The target was a Barstar family protein from Gammaproteobacteria. Its site spanned several helices and the loops beside them, with an aromatic patch lying next to a group of acidic side chains.

Target sequence: MNIKTTVELDFSTIKEVDELYQTLAEKFGFPTGYGKNVDAIIDCLFGLRYPEEGMTKLSIDTNEKIIIQTKNISGAQQNLRDTLIFIVEFVNYKCAFKETPASILLLLGR

Starting antibody Fv: VH: QVQLVQSGAEVKKPGASVKVSCKASGYDFTMHSIHWVRQAPGQGLEWMGYIFPRLGETKYNEKFKGKATMTSDTSASTAYMELSSLRSDDTAVYYCARYDIFKRKTDYWGQGTTVTVSS VL: DIVMTQSPSTLSASVGDRVTITCKASQSVGHKLAWYQQKPGKAPKLLISDASTLQSGVPSRFSGSGSGTEFTLTISSLQPDDFATYFCQQNGESPYTFGQGTKLEIK

Structure prediction before any mutation:
């Protein structure tokens, strides 16, 4: 397992879904005007392996993965937790459709 | 096979409300967005907003914020759009359409629901 | 809001002609552009997604190209079934705006 980097999400400071989207956009480097909805986030994160698409500043090879490490997620609102879980799940589903390994691992911290 | 079947035509008076339904079949209703698009008589297409049933996420075109309310009933695989405080310029055909978030395309459309607002 | 401007608004052509419809965005939408065909009294039908990806079941005489701010839909040899109104739509940034439409008429 080859981990390129770890991106931290701190749910003590992320309180709303739009804040989650903005934090992901900043940490992964999404383009200006990325849509600010769940399917746009999935599209940008799926682009981690397709730097020619210009969907993120971060990029990984097919044999690499990114860890999203959470802090304080057990105290977050249910819709925030559900949204992050769905994003990671669906990005990895798209990877599987392309016959490539999952690109994102979710690591629960405190 | 994916299918979107909308409720029938409505004739309403100004000030009333209407709730248009869009029943989906042939796919996992919760895994794709339902977009709403209007077309006034003789006019082009206008994007109104969407609902993503899995997460309850909605986004509205600001033009329709306060006019339109988009909801869904997952157990019935049905999306709804309610238009409030109807005026004559709300007369249009209203379409629901499935946005495939995996393939990033609006691939299936309902047949449209004509809403006529007249005194 | 991203303004989508189609040209021409009306196009007269004959069966067998090659036609091109242009869609211009007021700011870049990358490849996030779709083309639809609509006949009177019918729902729109998806032709092209992601600027150039042909929808299954759409004849190969239809093609799309472009990226960023300028996009084209080309019909290489018009058939009688192709006389309709055509719309572009960007889905890069909410609200996901349509062009004003291009009516393709028989000459």
């Amino acid at each position: 397992m080859n981990i390129k980097t770890t991106v931290e999400l701190d749910f003590s400071t992320i309180k709303e879904v739009d804040e989650l989207y903005q934090t992901l956009a900043e940490k992964f480097g999404f383009p200006t005007g990325y849509g600010k909805n769940v399917d746009a986030i999935i599209d940008c994160l799926f682009g981690l392996r397709y730097p020619e698409e210009g969907m993120t500043k971060l990029s990984i090879d097919t044999n690499e993965k990114i860890i999203i490490q959470t802090k304080n997620i057990s105290g977050a609102q249910q819709n925030l937790r559900d949204t992050l879980i769905f994003i990671v799940e669906f990005v990895n589903y798209k990877c599987a459709f392309k016959e490539t390994p999952a690109s994102i691992l979710l690591l629960l911290g405190r | 096979q994916v299918q979107l079947v909308q409720s029938g035509a409505e004739v309403k008076k100004p000030g009333a409300s209407v709730k248009v339904s869009c029943k989906a079949s042939g796919y996992d209703f919760t895994m794709h967005s339902i977009h709403w698009v209007r077309q006034a008589p003789g006019q082009g297409l206008e994007w109104m907003g969407y609902i993503f049933p899995r997460l309850g996420e909605t986004k509205y075109n600001e033009k329709f914020k306060g006019k339109a309310t988009m909801t869904s009933d997952t157990s019935a695989s049905t999306a709804y759009m309610e238009l409030s405080s109807l005026r004559s310029d709300d007369t249009a055909v209203y379409y629901c359409a499935r946005y495939d978030i995996f393939k990033r395309k609006t691939d299936y459309w309902g047949q449209g629901t004509t809403v006529t607002v007249s005194s | 809001d991203i303004v989508m401007t189609q040209s021409p608004s009306t196009l007269s052509a004959s069966v067998g002609d090659r036609v091109t419809i242009t869609c211009k965005a007021s700011q870049s939408v990358g490849h996030k552009l779709a083309w639809y065909q609509q006949k009177p009294g019918k729902a729109p039908k998806l032709l092209i997604s992601d600027a150039s990806t042909l929808q299954s079941g759409v004849p190969s005489r239809f093609s799309g190209s472009g990226s960023g701010t300028e996009f084209t839909l080309t019909i290489s040899s018009l058939q009688p079934d192709d006389f309709a109104t055509y719309f572009c739509q960007q889905n890069g940034e909410s609200p996901y705006t349509f062009g004003q439409g291009t009516k393709l008429e028989i000459k």

Binder residues are marked HC for the heavy chain or LC for the light chain, and unmarked residues belong to the target. Numbering runs sequentially along each chain rather than by an antibody scheme. All structures and binding outcomes were computed, and none was measured.

In the starting model, the HC loops covered the aromatic patch of F86, F90, Y93 and F97, and CDR-H2 also reached Y21, N37 and V38. HC R104 and LC K32 formed salt bridges with D43.

Judged against the starting design, step 1, HC F102→L + LC H31→R + LC G92→F, conferred improved predicted binding. In CDR-H3, the leucine kept the phenylalanine's contacts with F90, Y93, K94 and F97, though the backbone hydrogen bond to K94 was lost and neighbouring HC I101 left F86. LC F92 in CDR-L3 brushed the T32 to G35 loop, where glycine had made no lasting contact, while LC 31 stayed unengaged. Either hydrophobic edit could have helped, but none of the changes was tested alone. This design became the baseline, the best so far and the parent of further edits.

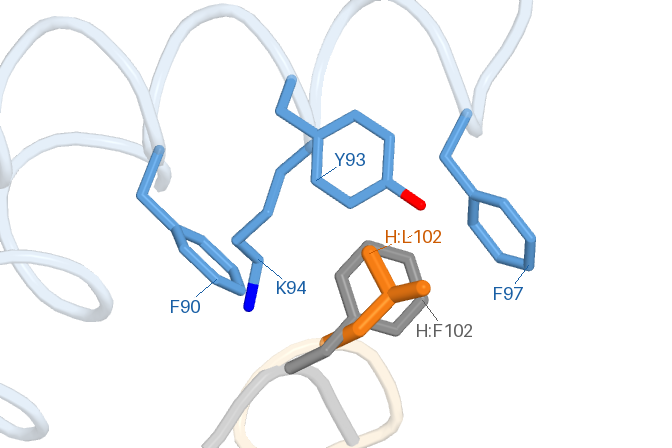
HC F102→L beside F90, Y93, K94 and F97, with the old side chain in gray, the new one in orange and target residues in blue. The close-ups each come from a single predicted structure, whose polar contacts are dashed; a bond that most other predictions lack is treated as absent in the text.

With step 2, HC L55→W + HC E57→S + LC Y96→N, predicted binding suffered badly. In CDR-H2, HC L55 had rested against V38, T83 and F86, and HC E57 had hydrogen-bonded to Y21 and the V38 backbone. LC Y96 had hydrogen-bonded to N37. The variant could not be placed reliably on the target, perhaps because it combined added bulk with polar side chains too short to reach their partners. The baseline stood.

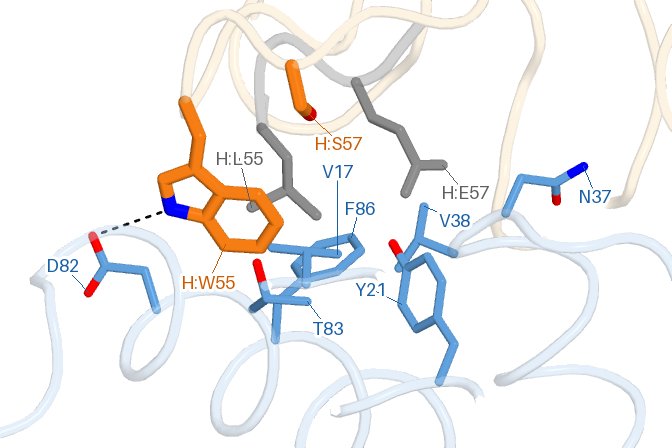
HC L55→W + HC E57→S near Y21, N37, V38, T83 and F86.

Step 3, HC L102→R, was likely a major setback and was dropped. The leucine had lain among F90, Y93, K94 and F97, and the arginine variant gave no dependable complex. A positive charge was probably a poor match for a largely nonpolar patch that already held a lysine.

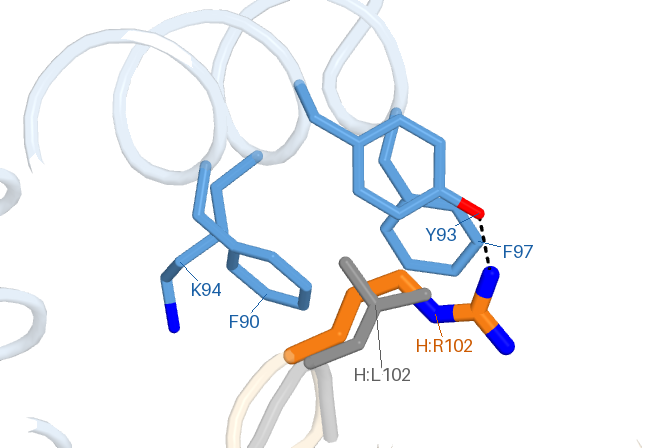
HC L102→R with F90, Y93, K94 and F97.

Engineered into the baseline in step 4, HC L55→M greatly loosened predicted binding and left the binding geometry uncertain. Methionine is hydrophobic too, but it is unbranched and more flexible. Its rejection suggested that the surface formed by V38, T83 and F86 favored the compact shape of leucine.

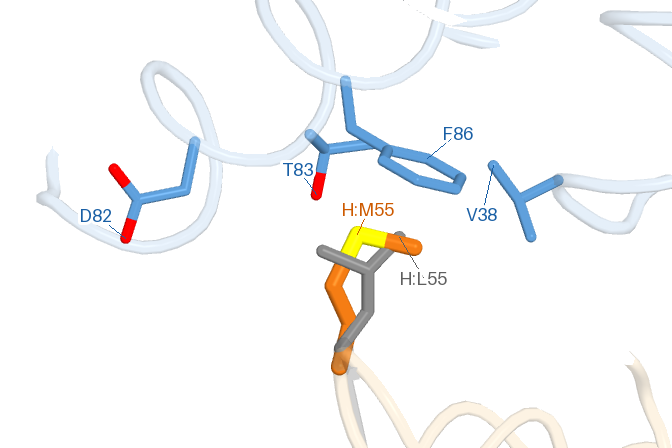
HC L55→M with V38, D82, T83 and F86.

When HC L102→W was introduced in step 5, the modelled complex was far weaker, with no trustworthy arrangement, and leucine stayed. Both phenylalanine and leucine had fitted against F90, Y93, K94 and F97, so an aromatic ring as such was acceptable. The larger indole may have exceeded the available room.

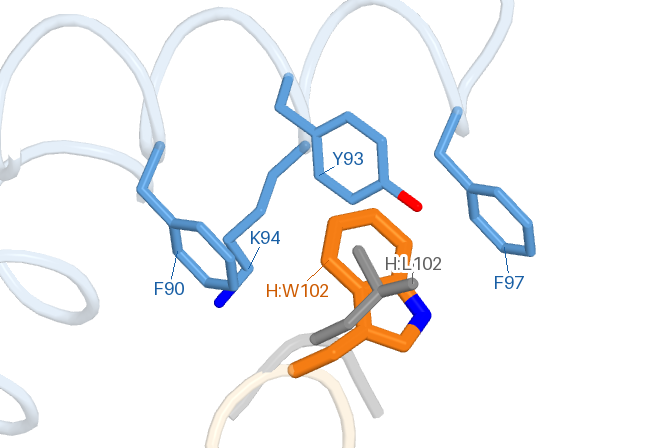
HC L102→W beside F90, Y93, K94 and F97.

Against the baseline, step 6, HC S33→D + HC E57→G + LC E93→G, conferred sharply diminished predicted binding. HC S33 in CDR-H1 had hydrogen-bonded to D39, so aspartate there would have faced a like charge. Glycine at HC 57 removed the side chain that bonded to Y21 and V38, whereas LC E93 had only grazed G33. The HC edits were the likelier causes, although no reliable structure was available to check this. None was kept.

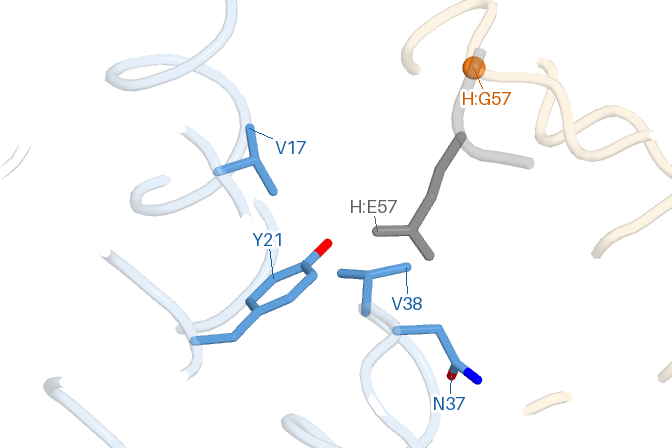
HC E57→G with V17, Y21, N37 and V38.

As for step 7, HC L55→F, computed binding suffered heavily, and the edit was discarded. No credible complex emerged to show how the ring would meet V38, T83 and F86. Like methionine, phenylalanine preserved hydrophobicity while changing shape, which again pointed to a close steric fit around leucine.

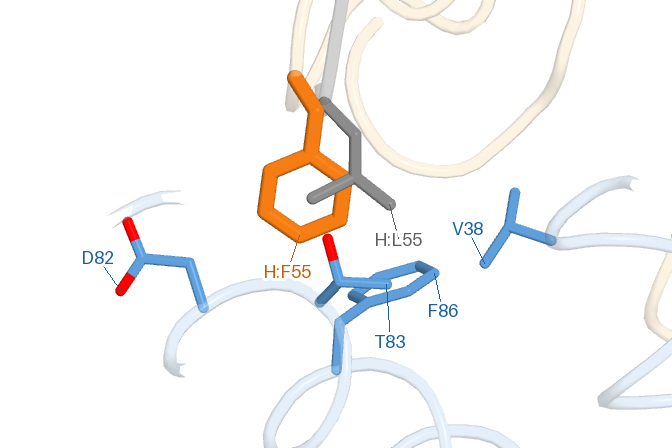
HC L55→F beside V38, D82, T83 and F86.

Step 8, HC Y50→R + HC R54→Y + HC L55→F, was likely a severe setback. These CDR-H2 edits replaced the tyrosine against N37, the arginine against F86 and the leucine next to it, and the variant's placement was unresolved. Since HC L55→F had been very damaging alone, the result said little about its companions. The baseline was unchanged.

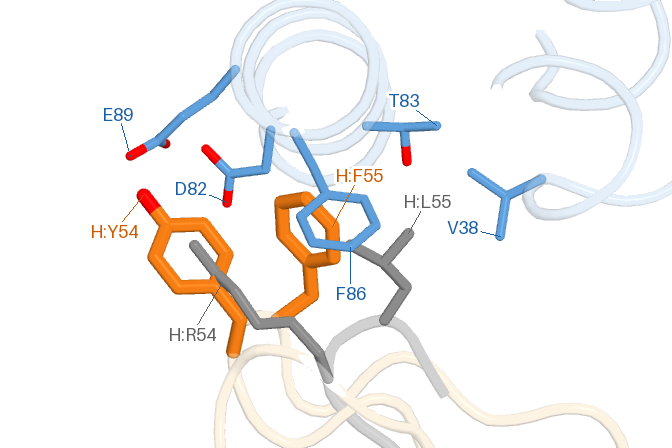
HC L55→F + HC R54→Y near V38, T83, F86 and E89.

Built into the baseline in step 9, HC M31→W + HC R54→M + HC K59→Y roughly preserved predicted binding. The CDR-H1 tryptophan kept F86 and F90 and extended to E89 and Y93. Methionine at HC 54 still met F86, suggesting that this contact needed no charge. HC Y59 only skimmed K36, giving up the lysine's salt bridge to D18, its hydrogen bond to the K36 backbone and its contact with N37. Elsewhere, LC K32 and LC F92 settled against Y34, and HC R104 drew near the like-charged K94. Gains and losses may have cancelled, and the edits were not carried forward.

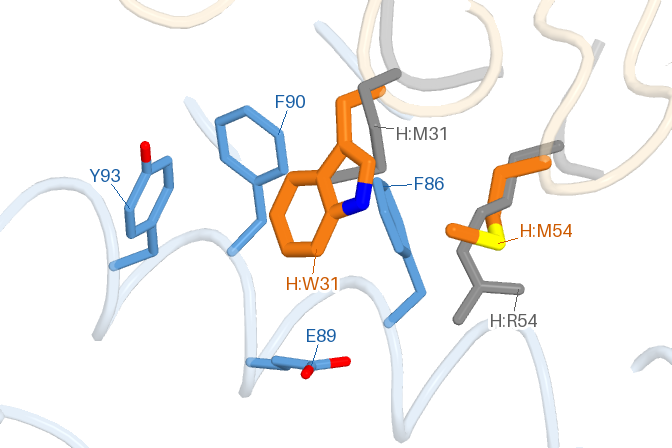
HC M31→W + HC R54→M with F86, E89, F90 and Y93.

When LC T53→S was introduced in step 10, the predicted complex was about as tight as before. Neither side chain engaged the target from this CDR-L2 position, so removing a methyl group presumably mattered little. The baseline kept threonine.

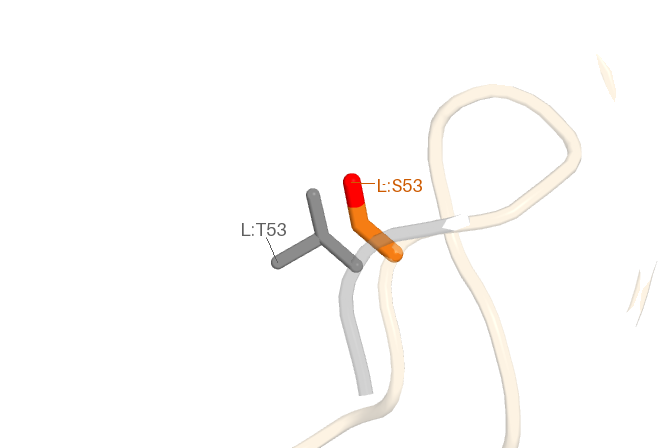
LC T53→S, with no target residue close enough to be drawn.

Compared with the baseline, step 11, HC E57→H, conferred diminished predicted binding. Histidine kept a hydrogen bond to Y21, added one to T83 and leaned on V17 and T83. However, it lost the contacts with N37 and V38, including the backbone hydrogen bond. A carboxylate is well suited to accepting a bond from a backbone amide, and the new contacts apparently did not compensate. Glutamate was retained.

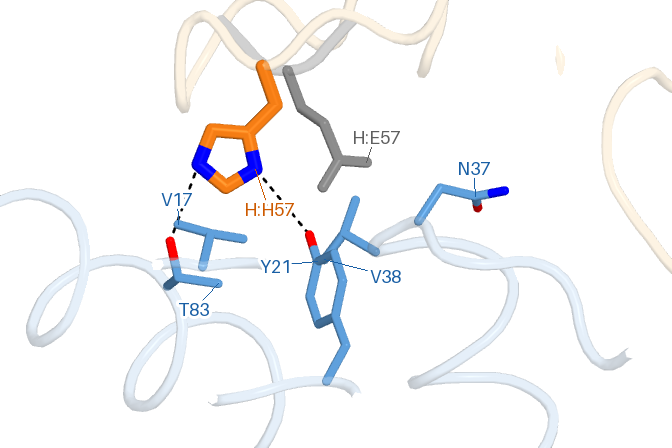
HC E57→H among V17, Y21, N37, V38 and T83.

With step 12, HC F52→L + HC R54→K + HC R104→Y, expected binding suffered greatly. HC F52 had covered V38 and F86, HC R54 had touched F86, and HC R104 in CDR-H3 had formed salt bridges with D43 and E53. Losing that charge pairing and shrinking the ring were both plausible costs, but the model was too uncertain to separate them. The edits were set aside.

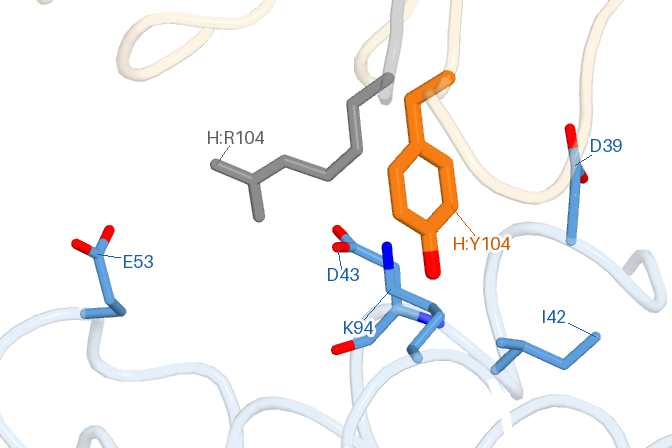
HC R104→Y with D39, I42, D43, E53 and K94.

Step 13, HC S33→G + HC Y50→R + HC F52→Y, was likely a large setback and was not adopted. It removed the hydroxyl that bonded to D39, replaced the ring against N37 with a charge, and added a hydroxyl near the nonpolar V38 and F86. Any of these might have disturbed the fit, and no convincing bound structure was obtained.

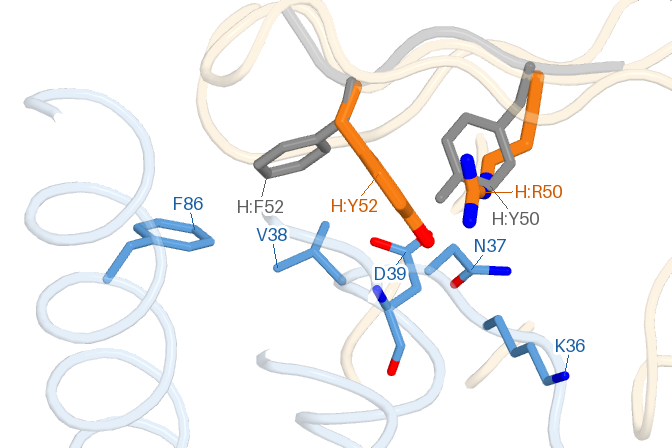
HC F52→Y + HC Y50→R laid onto the baseline's pose, near K36, N37, V38, D39 and F86.

Engineered into the baseline in step 14, LC S94→D tightened predicted binding substantially. The CDR-L3 serine had grazed G35, and the aspartate made no lasting target contact. LC K32 and LC F92 came to rest on Y34, while HC R104 approached K94. An indirect effect on loop position was possible, but the same shifts had appeared in step 9 without a net gain, so the contacts did not explain the size of this one. The variant became the baseline.

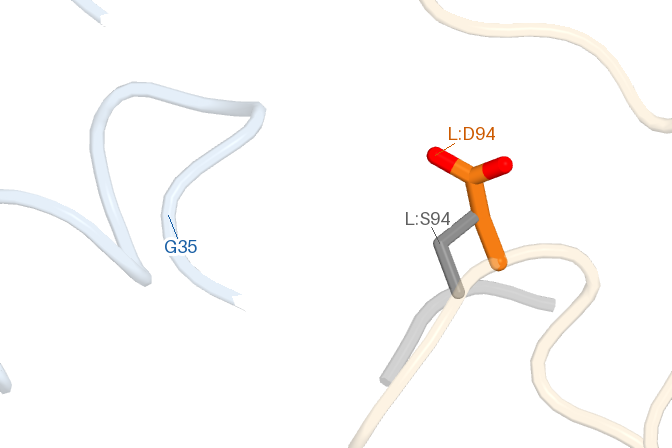
LC S94→D beside G35.

When HC R54→V + LC K32→Y + LC F92→S was introduced in step 15, the modelled complex was much weaker and poorly defined. LC K32 in CDR-L1 had paired with D43 while lying against Y34 and M55, and LC F92 had covered P31 and Y34. Tyrosine could not supply that charge, nor serine that nonpolar surface, and valine at HC 54 may have fallen short of F86. Their separate effects remained unknown, and the baseline held.

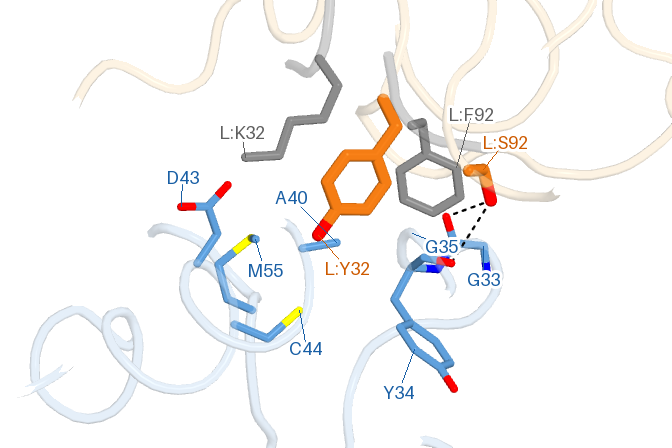
LC F92→S + LC K32→Y near G33, Y34, G35, D43 and M55.

Judged against the baseline, step 16, HC M31→V + HC I101→V + LC G30→F, conferred improved predicted binding. The smaller valines kept their predecessors' contacts: HC V31 with F86 and F90, and HC V101 with D39, I42 and F90, along with a backbone hydrogen bond to K94. In CDR-L1, LC F30 reached P31 and M55, which glycine had not engaged. That added nonpolar contact was a plausible source of the gain, though it was not isolated. All three edits entered the baseline.

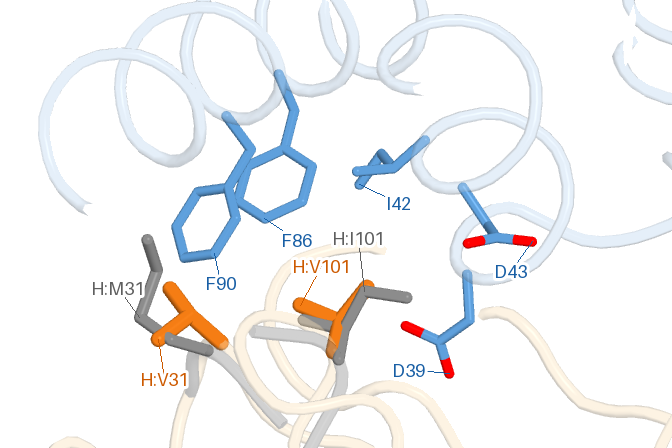
HC I101→V + HC M31→V with D39, I42, D43, F86 and F90.

With step 17, HC S33→H + HC Y50→V + HC F52→V, predicted binding suffered severely. Histidine touched D39 without the serine's hydrogen bond, HC V50 lost N37, and HC V52 kept V38 but not D39 or F86. HC V31 also left F86, HC E57 left N37 and HC V101 left D39. New polar bonds from HC Y99 to D39 and from HC R104 to Y34 and D39 apparently could not offset the thinner packing. The edits were dropped.

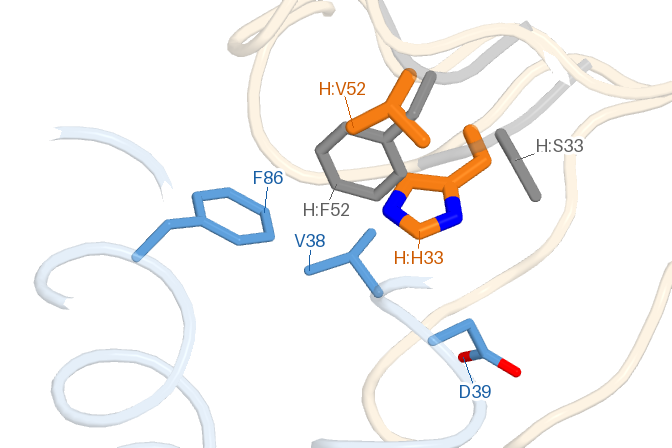
HC F52→V + HC S33→H with V38, D39 and F86.

The best design was the baseline from step 16, carrying HC M31→V + HC I101→V + HC F102→L + LC G30→F + LC H31→R + LC G92→F + LC S94→D. It was predicted to bind far better than the start, with a confidently modelled interface.

Final sequence: VH: QVQLVQSGAEVKKPGASVKVSCKASGYDFTVHSIHWVRQAPGQGLEWMGYIFPRLGETKYNEKFKGKATMTSDTSASTAYMELSSLRSDDTAVYYCARYDVLKRKTDYWGQGTTVTVSS VL: DIVMTQSPSTLSASVGDRVTITCKASQSVFRKLAWYQQKPGKAPKLLISDASTLQSGVPSRFSGSGSGTEFTLTISSLQPDDFATYFCQQNFEDPYTFGQGTKLEIK

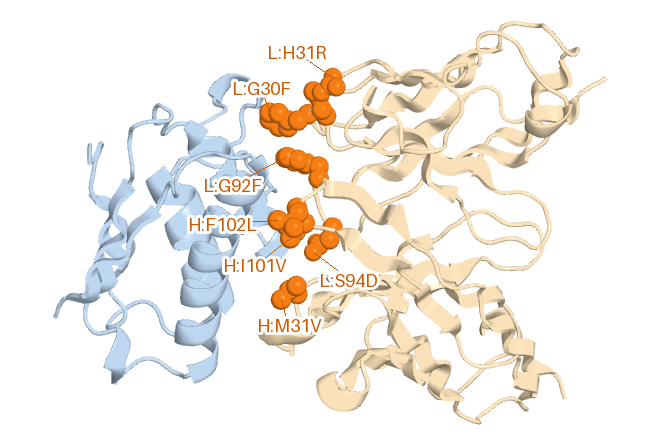
The whole final complex, with the target in pale blue, the binder in pale orange and side chains that differ from the start as orange spheres.

Overall, the predictions favored moderately sized hydrophobic side chains on the target's helices: leucine at HC 55 against V38, T83 and F86, leucine at HC 102 against F90 and Y93, and valine as sufficient at HC 31 and HC 101. Aromatic rings suited HC 50 and HC 52 over N37, V38 and F86, and LC 30 and LC 92 over P31, Y34 and M55. The preferred polar contacts joined HC E57 to Y21 and the V38 backbone, HC S33 to D39, LC Y96 to N37, and HC R104 and LC K32 to the acidic area around D43. Aspartate at LC 94 was strongly favored despite having no steady target partner.

Single edits argued most clearly against methionine or phenylalanine at HC 55, arginine or tryptophan at HC 102, and histidine at HC 57. With less certainty, because the edits came in groups, the predictions also disfavored shrinking the CDR-H2 rings, replacing HC S33 or removing the positive charges facing D43.